# An antibody Fv against the helices of archaeal prefoldin subunit beta

The starting design was an antibody Fv that sat against a helical surface of archaeal prefoldin subunit beta, mainly through CDR-H2 and CDR-H3. All structures and binding outcomes described here were predicted by a computer model, not measured.

Target sequence: MNEDEQRALVMDFERNRQLLSTISQQKQQLSVQNEVISASLDELKSTKEKSVLKVVGNILVQKSVVDMKKELNEQQETTGLKLKTLEKQEETIIKKLNSIKAKVEGPAKEEKKETKKKTKK

Starting design: VH: QVQLVQSGAEVKKPGSSVKVSCRASGGNFRRLVISWVRQAPGQGLEWMGGIYIAFNVRHYAQKFQGRVTITADASTSTAYMELSSLRSEDTAVYYCARDDDIFDLKKPDGGWGMDYWGQGTLVTVSS VL: AIRMTQSPSSVSASVGDRVTITCRASQSINNYLAWYQQKPGKAPKLLIYSASNLQSGVPSRFSGSGSGTDFTLTISSLQPEDFATYYCQQSLSTPYTFGPGTKVDIK

Predicted complex (target, then binder):
């Protein structure tokens, strides 16, 4: 591997590592949001009230508990789908980073695999 | 938990070279990014260059390009900085520092900074 | 190369004072900024990384803020052990450059 190829690997590694950090932050934000939604749904399941107040910008809007439950369940489903997408992206980036690590650790692993195949036959 | 121990002080004549060592312990040497920073007496800090040890990739400040060589020896867990064609203005304390750990995949957006430093090596250049 | 400046160049303050040090980059460095403390005869010590993250083991009276070109290190209540020179450093692009330093003297 020549010097230009080594420098390109460092750049690619650092780019993907930064993307992983961004995705991890986004996952954490959505996970906290999902915990808040779950806590709100638990409170609505136990309440005897028929309506609640929803914060919309600078105003409070009255909503039925039934409608609020429906809205929160839909938000939780959407957040769950976003989390699954981010998990897939994270997995892809981790595989990419591990592939680059393997390139710098190199051919010793390939040589050992060939030796093991021959001894099995 | 990384510790960096540098070689001792040196007195050099103009035109000669100096090679400062930086031995790392307490971690995996290959995962380190090591930077070299110098400080002339009474002056500020100046980054000279660094090495991504696992990739064997070096970066040098333009000011030192052609005079500085940074190397690493994984068998002894030691990084080296060699400065050639020494002048009196090269009189400084030379530090090595850990700049990154490449196997820590969850790096913060703005980097880690240099969190572990060697004790410094005084190089005096005088005739 | 990205030029870093610091203000003030020195400050003399009393124990308990709030001390503020500013750092300016010649172009945007996003949040690729670190702050270091250095005492005479010692290696620099990392205080703040990524502009605002407190390094492990650093007292909570230290805080960092800013992004882009303007950054601030704040010591909320100055202690006698805070006598030192403080440096900012950008790590967005090589050569990684330091500010000229700010010397903090305790009255």
């Amino acid at each position: 591997m020549n010097e230009d190829e080594q420098r390109a690997l460092v750049m690619d590694f650092e780019r993907n590592r930064q993307l992983l950090s961004t995705i991890s932050q986004q996952k954490q934000q959505l996970s906290v949001q999902n915990e808040v939604i779950s806590a709100s749904l638990d409170e609505l399941k136990s309440t005897k009230e028929k309506s609640v107040l929803k914060v919309v910008g600078n105003i409070l809007v009255q909503k039925s508990v039934v409608d609020m439950k429906k809205e929160l369940n839909e938000q939780q489903e959407t957040t769950g789908l976003k989390l699954k997408t981010l998990e897939k992206q994270e997995e892809t980036i981790i595989k990419k980073l591990n592939s680059i690590k393997a390139k710098v650790e190199g051919p010793a692993k390939e040589e050992k695999k060939e030796t093991k195949k021959k001894t099995k036959k | 938990q990384v510790q960096l121990v540098q070689s001792g002080a040196e007195v050099k004549k103009p035109g000669s070279s100096v090679k400062v060592s930086c031995r790392a312990s307490g971690g995996n040497f290959r995962r380190l990014v090591i930077s070299w920073v110098r400080q002339a007496p009474g002056q500020g800090l100046e980054w000279m260059g660094g090495i991504y040890i696992a990739f064997n990739v070096r970066h040098y400040a333009q000011k030192f390009q052609g005079r500085v060589t940074i190397t690493a020896d994984a068998s002894t867990s030691t990084a080296y900085m060699e400065l050639s064609s020494l002048r009196s203005e090269d009189t400084a304390v030379y530090y090595c520092a850990r700049d990154d750990d490449i196997f820590d995949l969850k790096k913060p957006d703005g980097g880690w900074g240099m969190d572990y430093w060697g004790q410094g090596t005084l190089v005096t250049v005088s005739s | 190369a990205i030029r870093m400046t610091q203000s003030p160049s020195s400050v003399s303050a009393s124990v308990g004072d709030r001390v503020t040090i500013t750092c300016r980059a010649s172009q945007s460095i996003n949040n690729y900024l670190a702050w270091y403390q250095q005492k005479p005869g010692k290696a620099p010590k990392l205080l703040i990384y990524s502009a605002s993250n407190l390094q492990s083991g650093v007292p909570s009276r230290f805080s960092g803020s800013g992004s882009g070109t303007d950054f601030t290190l704040t010591i909320s209540s100055l202690q006698p052990e805070d006598f030192a020179t403080y440096y900012c450093q950008q790590s967005l692009s090589t050569p990684y450059t330091f500010g000229p330093g700010t010397k903090v003297d305790i009255k």

Numbering is sequential along each chain, not by an antibody scheme. Binder residues are labelled heavy-chain or light-chain, and unlabelled residues belong to the target.

In CDR-H2, heavy-chain F55 lay in a hydrophobic patch formed by the target's L9, V10, F13, I100 and V104, with heavy-chain Y52 and V57 also against V10. In CDR-H3, heavy-chain I102, F103 and L105 met F13, K101 and L97, respectively. Salt bridges joined heavy-chain D100 to R17 and heavy-chain K107 to E14, while light-chain Y32 hydrogen-bonded to Q18.

## CDR-H3 across the target helices

In step 1, heavy-chain L105M was predicted to bind much more weakly. The leucine had rested on L97, whereas the methionine variant could not be placed reliably. A flexible, unbranched side chain may fit here less well, but there were no new contacts to confirm this. The starting design remained the incumbent, the best design so far.

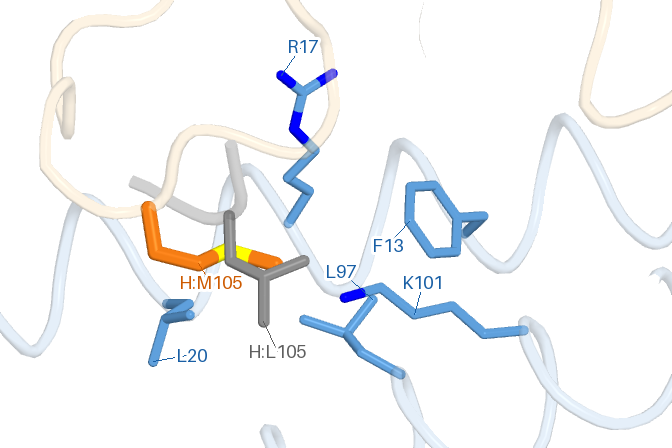
Heavy-chain L105M laid onto the earlier pose, with the old side chain in gray, the new one in orange and target F13, R17, L20, L97 and K101 in blue. The close-ups each come from a single predicted structure, whose polar contacts are dashed; some don't hold up in repeat predictions, and the text doesn't count them.

Step 2 combined heavy-chain D99G and L105W, and predicted affinity increased. Where leucine had met only L97, tryptophan spread across F13, R17, L97 and N98 and hydrogen-bonded to N98, as its broad ring and NH donor allow. Heavy-chain position 99 had no stable target contact before or after. The pose shifted: heavy-chain R31 gained a salt bridge to E105 while approaching the like-charged K101, and heavy-chain D100 lost both its bridge to R17 and its unfavorable proximity to E14. Both mutations were carried forward, and neither could be credited alone.

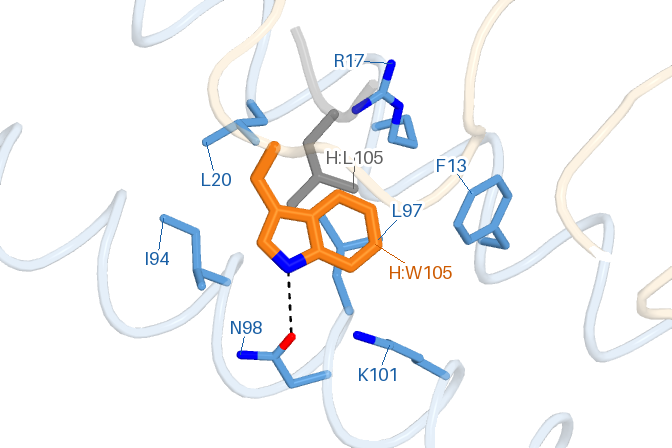
Heavy-chain L105W with target F13, R17, I94, L97 and N98.

Heavy-chain P108V, in step 3, left predicted affinity essentially unchanged. Proline had made no lasting contact, and valine reached R17, L20 and S21. Heavy-chain W105 came off R17, however, which may have offset the gain. The mutation was not kept.

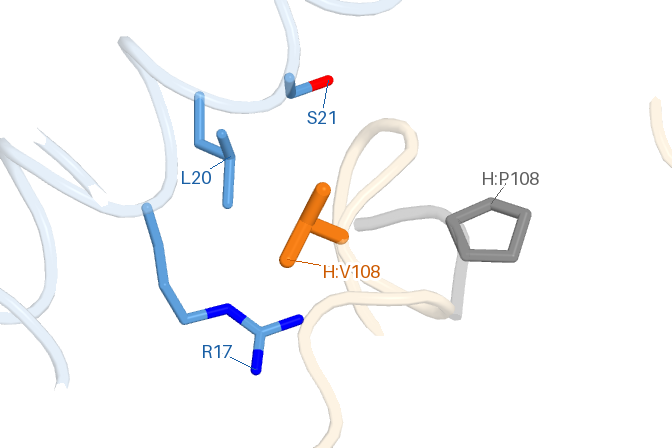
Heavy-chain P108V with target R17, L20 and S21.

Step 4, heavy-chain W112H, gave a better predicted binder. The tryptophan had only grazed R17 and the histidine held no steady contact, so the benefit was probably indirect. Heavy-chain I102 gained packing and a backbone hydrogen bond with R17, and heavy-chain F103 reached V104. In exchange, heavy-chain Y52 left F13, heavy-chain W105 left R17 and light-chain L92 left Q18. The smaller ring may have let the loop settle differently. The incumbent now carried heavy-chain D99G, L105W and W112H.

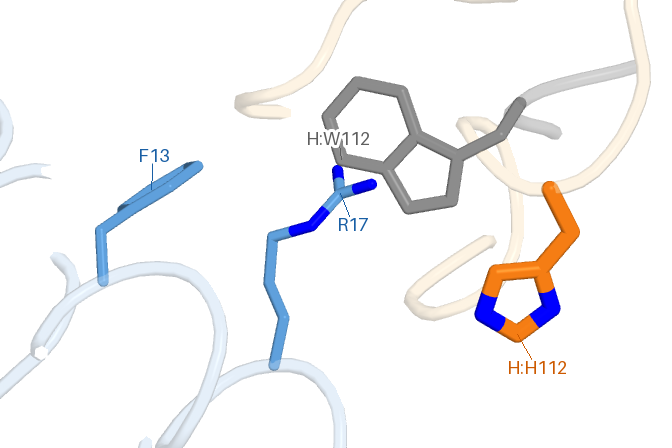
Heavy-chain W112H with target F13 and R17.

With heavy-chain F103L in step 5, predicted affinity decreased sharply. The phenylalanine had spanned F13, K101, V104 and E105, linking distant stretches of the target sequence. The leucine variant had no dependable pose and was dropped. Its smaller, nonplanar side chain probably could not cover the same surface.

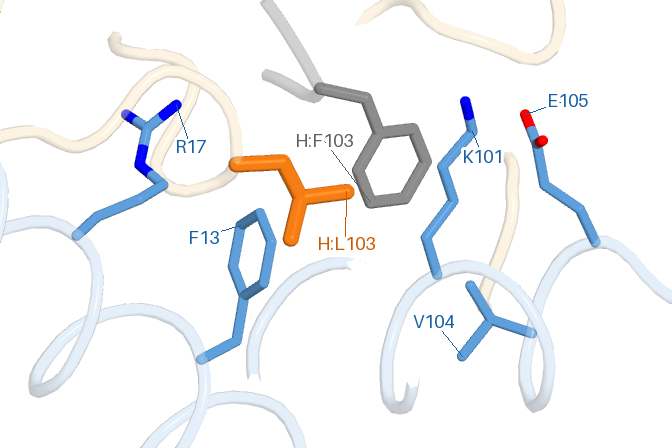
Heavy-chain F103L laid onto the earlier pose, with target F13, K101, V104 and E105.

In step 6, heavy-chain P108V with G111S was predicted to be harmless but no improvement. In this incumbent the proline already lay against L20 and S21, and valine did the same. Serine, like glycine, only brushed R17. Neither mutation was retained.

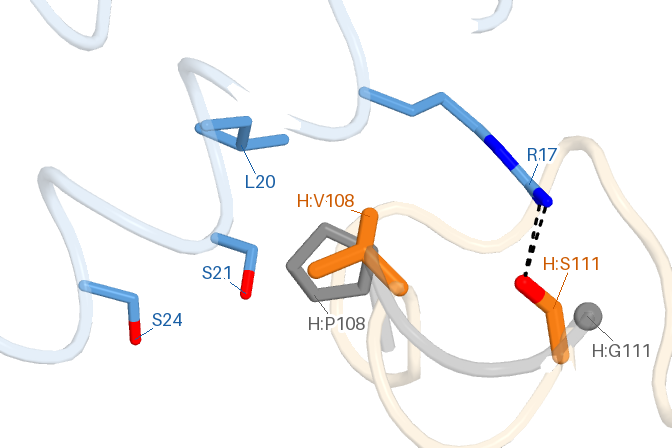
Heavy-chain P108V and G111S with target R17, L20, S21 and S24.

## CDR-H3 and the neighboring CDR-L1

Step 7 paired heavy-chain I102F with light-chain Y32Q, and the variant was predicted to bind more weakly. Phenylalanine kept F13 and reached E14, but lost the isoleucine's packing and backbone hydrogen bond with R17. In CDR-L1, glutamine gave up the tyrosine's contact with Q18. Heavy-chain W105 also lost its hydrogen bond to N98, although it gained R17 and L20. Either mutation could have been responsible, and both were discarded.

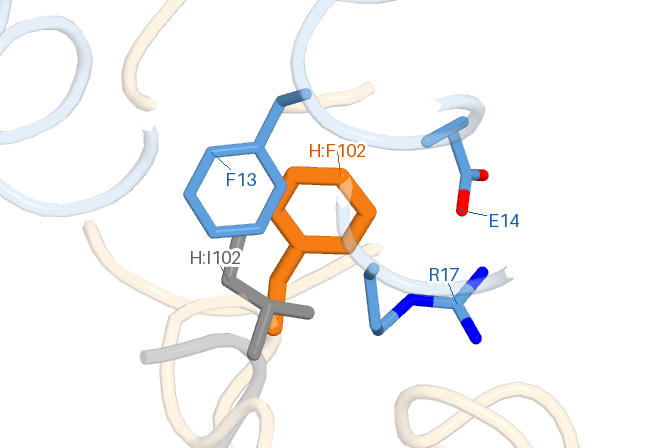
Heavy-chain I102F with target F13, E14 and R17.

Heavy-chain W105L and H112W, which restored two starting residues in step 8, were together predicted to be harmful. Leucine retained only L97, losing F13, I94 and N98 along with the hydrogen bond. The restored tryptophan skimmed R17, and heavy-chain I102 no longer packed against that arginine. Heavy-chain D99G alone therefore fell short of the incumbent, which stayed in place.

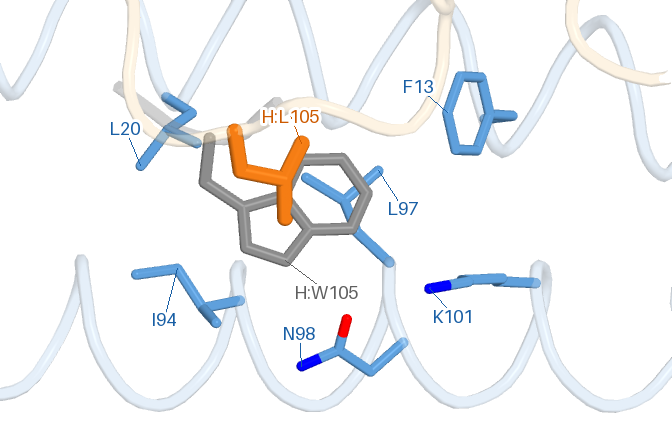
Heavy-chain W105L with target F13, I94, L97 and N98.

Step 9, light-chain Y32F, was predicted to bind about as tightly as the incumbent. The ring stayed on Q18 and added S21, suggesting that the hydroxyl was dispensable. Backbone hydrogen bonds formed elsewhere to R17 and Q18, while heavy-chain F103 lost V104. The tyrosine was kept.

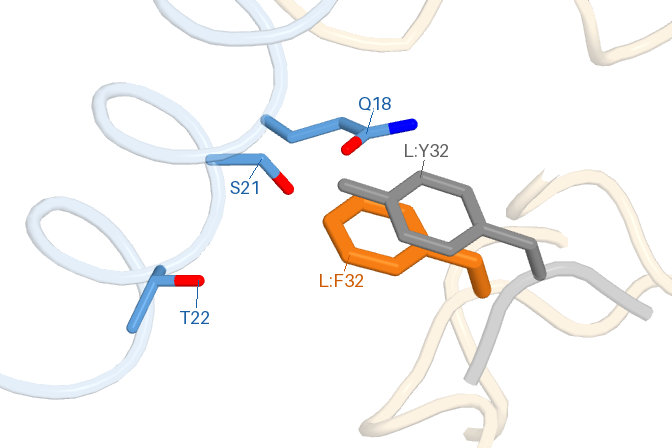
Light-chain Y32F with target Q18, S21 and T22.

Step 10 applied heavy-chain P108V alone to the current incumbent, with little effect on predicted affinity. Valine added R17 to the proline's contacts with L20 and S21, but heavy-chain I102 lost its hold on R17. This looked like an even trade, and the incumbent stood.

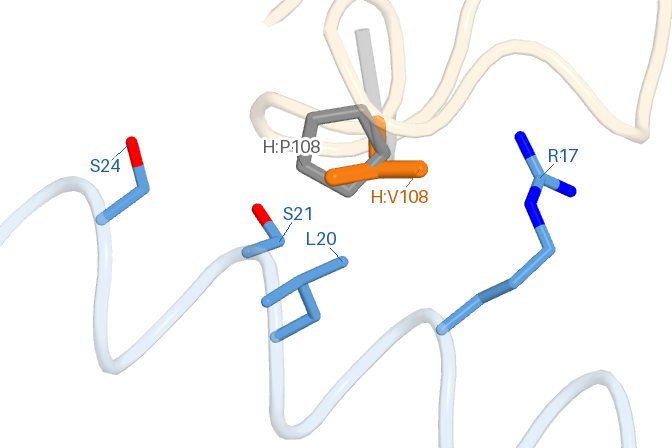
Heavy-chain P108V with target R17, L20, S21 and S24.

Heavy-chain F103L with light-chain N31S, in step 11, made a far poorer predicted binder. No trustworthy pose emerged, and the pair was dropped. The asparagine had scarcely reached Q25, whereas the phenylalanine had covered F13, K101, V104 and E105. Given step 5, loss of the aromatic ring was the likely cause.

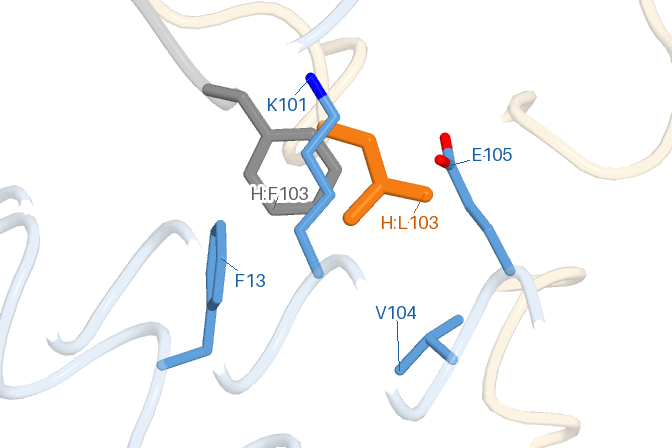
Heavy-chain F103L with target F13, K101, V104 and E105.

In step 12, heavy-chain P108V and light-chain Y32F were predicted to be neutral together. Valine exchanged the proline's packing on L20 and S21 for a backbone hydrogen bond to S21, and phenylalanine lay against Q18 and S21. The light chain gained hydrogen bonds to Q18 and Q25, but heavy-chain I102 and F103 lost packing on R17 and V104, respectively. The pair was not adopted.

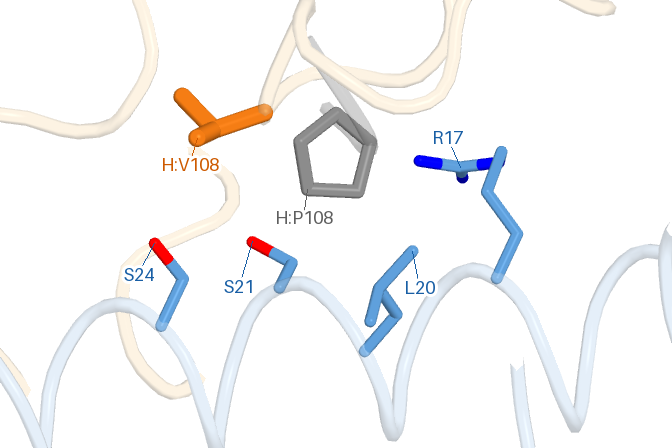
Heavy-chain P108V beside target R17, L20, S21 and S24.

Step 13 combined heavy-chain D115V with light-chain Y32F, and predicted affinity held roughly level. Neither aspartate nor valine engaged the target from the base of CDR-H3, and phenylalanine preserved the Q18 contact. The light-chain hydrogen bonds to Q18 and Q25 appeared again, while heavy-chain I102 lost its backbone bond to R17 and heavy-chain W105 left I94. The incumbent was unchanged.

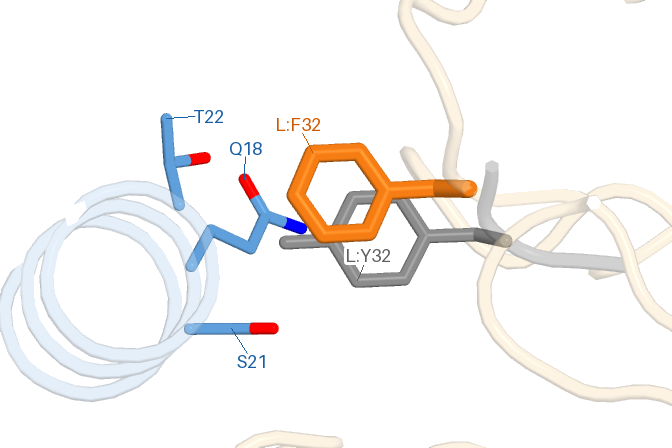
Light-chain Y32F beside target Q18, S21 and T22.

## The heavy-chain loops near V104, E105 and S21

Heavy-chain A54V, in step 14, was predicted to be neither helpful nor harmful. The larger side chain turned a glancing CDR-H2 contact with V104 into hydrophobic packing. Heavy-chain I102 lost its backbone hydrogen bond to R17, possibly cancelling that gain, and the alanine stayed.

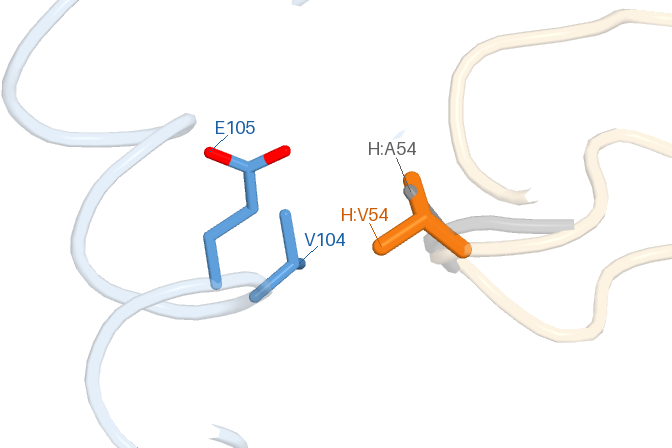
Heavy-chain A54V with target V104 and E105.

Step 15 introduced heavy-chain R31K and D109E, and the variant was predicted to bind far more weakly. The CDR-H1 arginine had formed a salt bridge with E105 near K101, while the CDR-H3 aspartate had only brushed S21. Although both charges were conserved, the variant could not be positioned with confidence and was discarded. Lysine may lack the reach and bonding geometry needed at E105, but the two mutations were never separated.

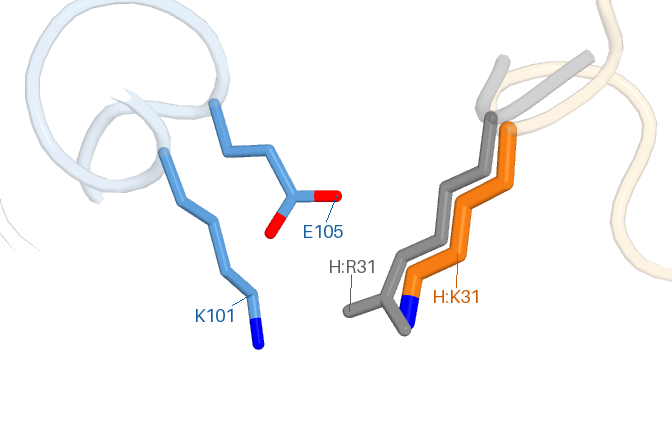
Heavy-chain R31K laid onto the earlier pose, with target K101 and E105.

In step 16, heavy-chain A54V plus P108V gave a predicted binder comparable to the incumbent. The first valine met V104 and the second met R17, L20 and S21, as each had separately. Hydrogen bonds to S21 and Q25 appeared elsewhere, while heavy-chain I102 lost its packing on R17. Neither mutation was carried forward.

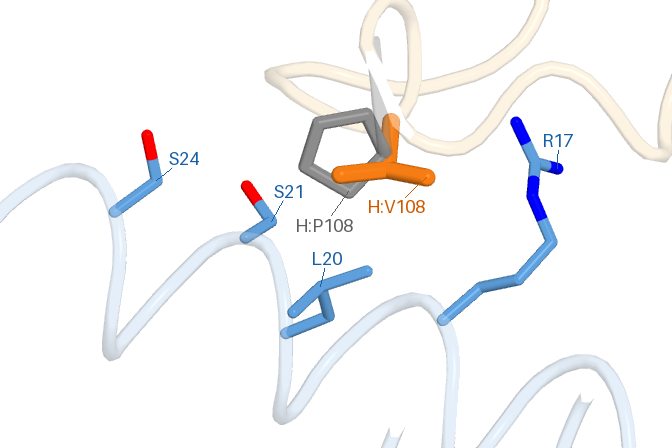
Heavy-chain P108V near target R17, L20, S21 and S24.

## The whole interface

The best design was the incumbent from step 4, carrying heavy-chain D99G, L105W and W112H. It was predicted to bind more tightly than the start, and its interface was modelled with moderate confidence.

Final design: VH: QVQLVQSGAEVKKPGSSVKVSCRASGGNFRRLVISWVRQAPGQGLEWMGGIYIAFNVRHYAQKFQGRVTITADASTSTAYMELSSLRSEDTAVYYCARGDDIFDWKKPDGGHGMDYWGQGTLVTVSS VL: AIRMTQSPSSVSASVGDRVTITCRASQSINNYLAWYQQKPGKAPKLLIYSASNLQSGVPSRFSGSGSGTDFTLTISSLQPEDFATYYCQQSLSTPYTFGPGTKVDIK

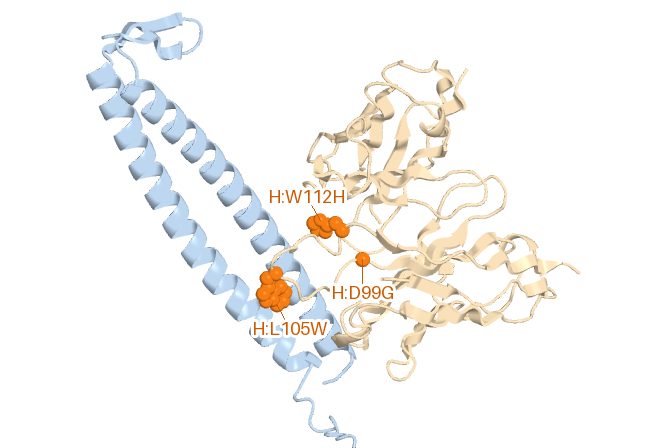
The final complex, with the target in pale blue, the binder in pale orange and the side chains that differ from the start as orange spheres.

The predictions favored aromatic side chains around the target's F13: heavy-chain F55 in the hydrophobic patch, heavy-chain F103 reaching K101, V104 and E105, and heavy-chain W105 covering I94 and L97 while hydrogen-bonding to N98. The tryptophan's contribution was never isolated, and heavy-chain F55 was never varied. Around this core, the preferred design placed heavy-chain I102 against F13 and R17, heavy-chain Y52 and V57 on V10, and heavy-chain R31 opposite E105. Histidine was favored over tryptophan at heavy-chain position 112, despite making no steady contact.

The predictions argued against heavy-chain F103L and, in the starting design, heavy-chain L105M. They also disfavored heavy-chain R31K with D109E, and heavy-chain I102F with light-chain Y32Q, although these were tested only as pairs. Either tyrosine or phenylalanine served at light-chain position 32 against Q18, and valine at heavy-chain position 54 or 108 was tolerated without raising predicted affinity.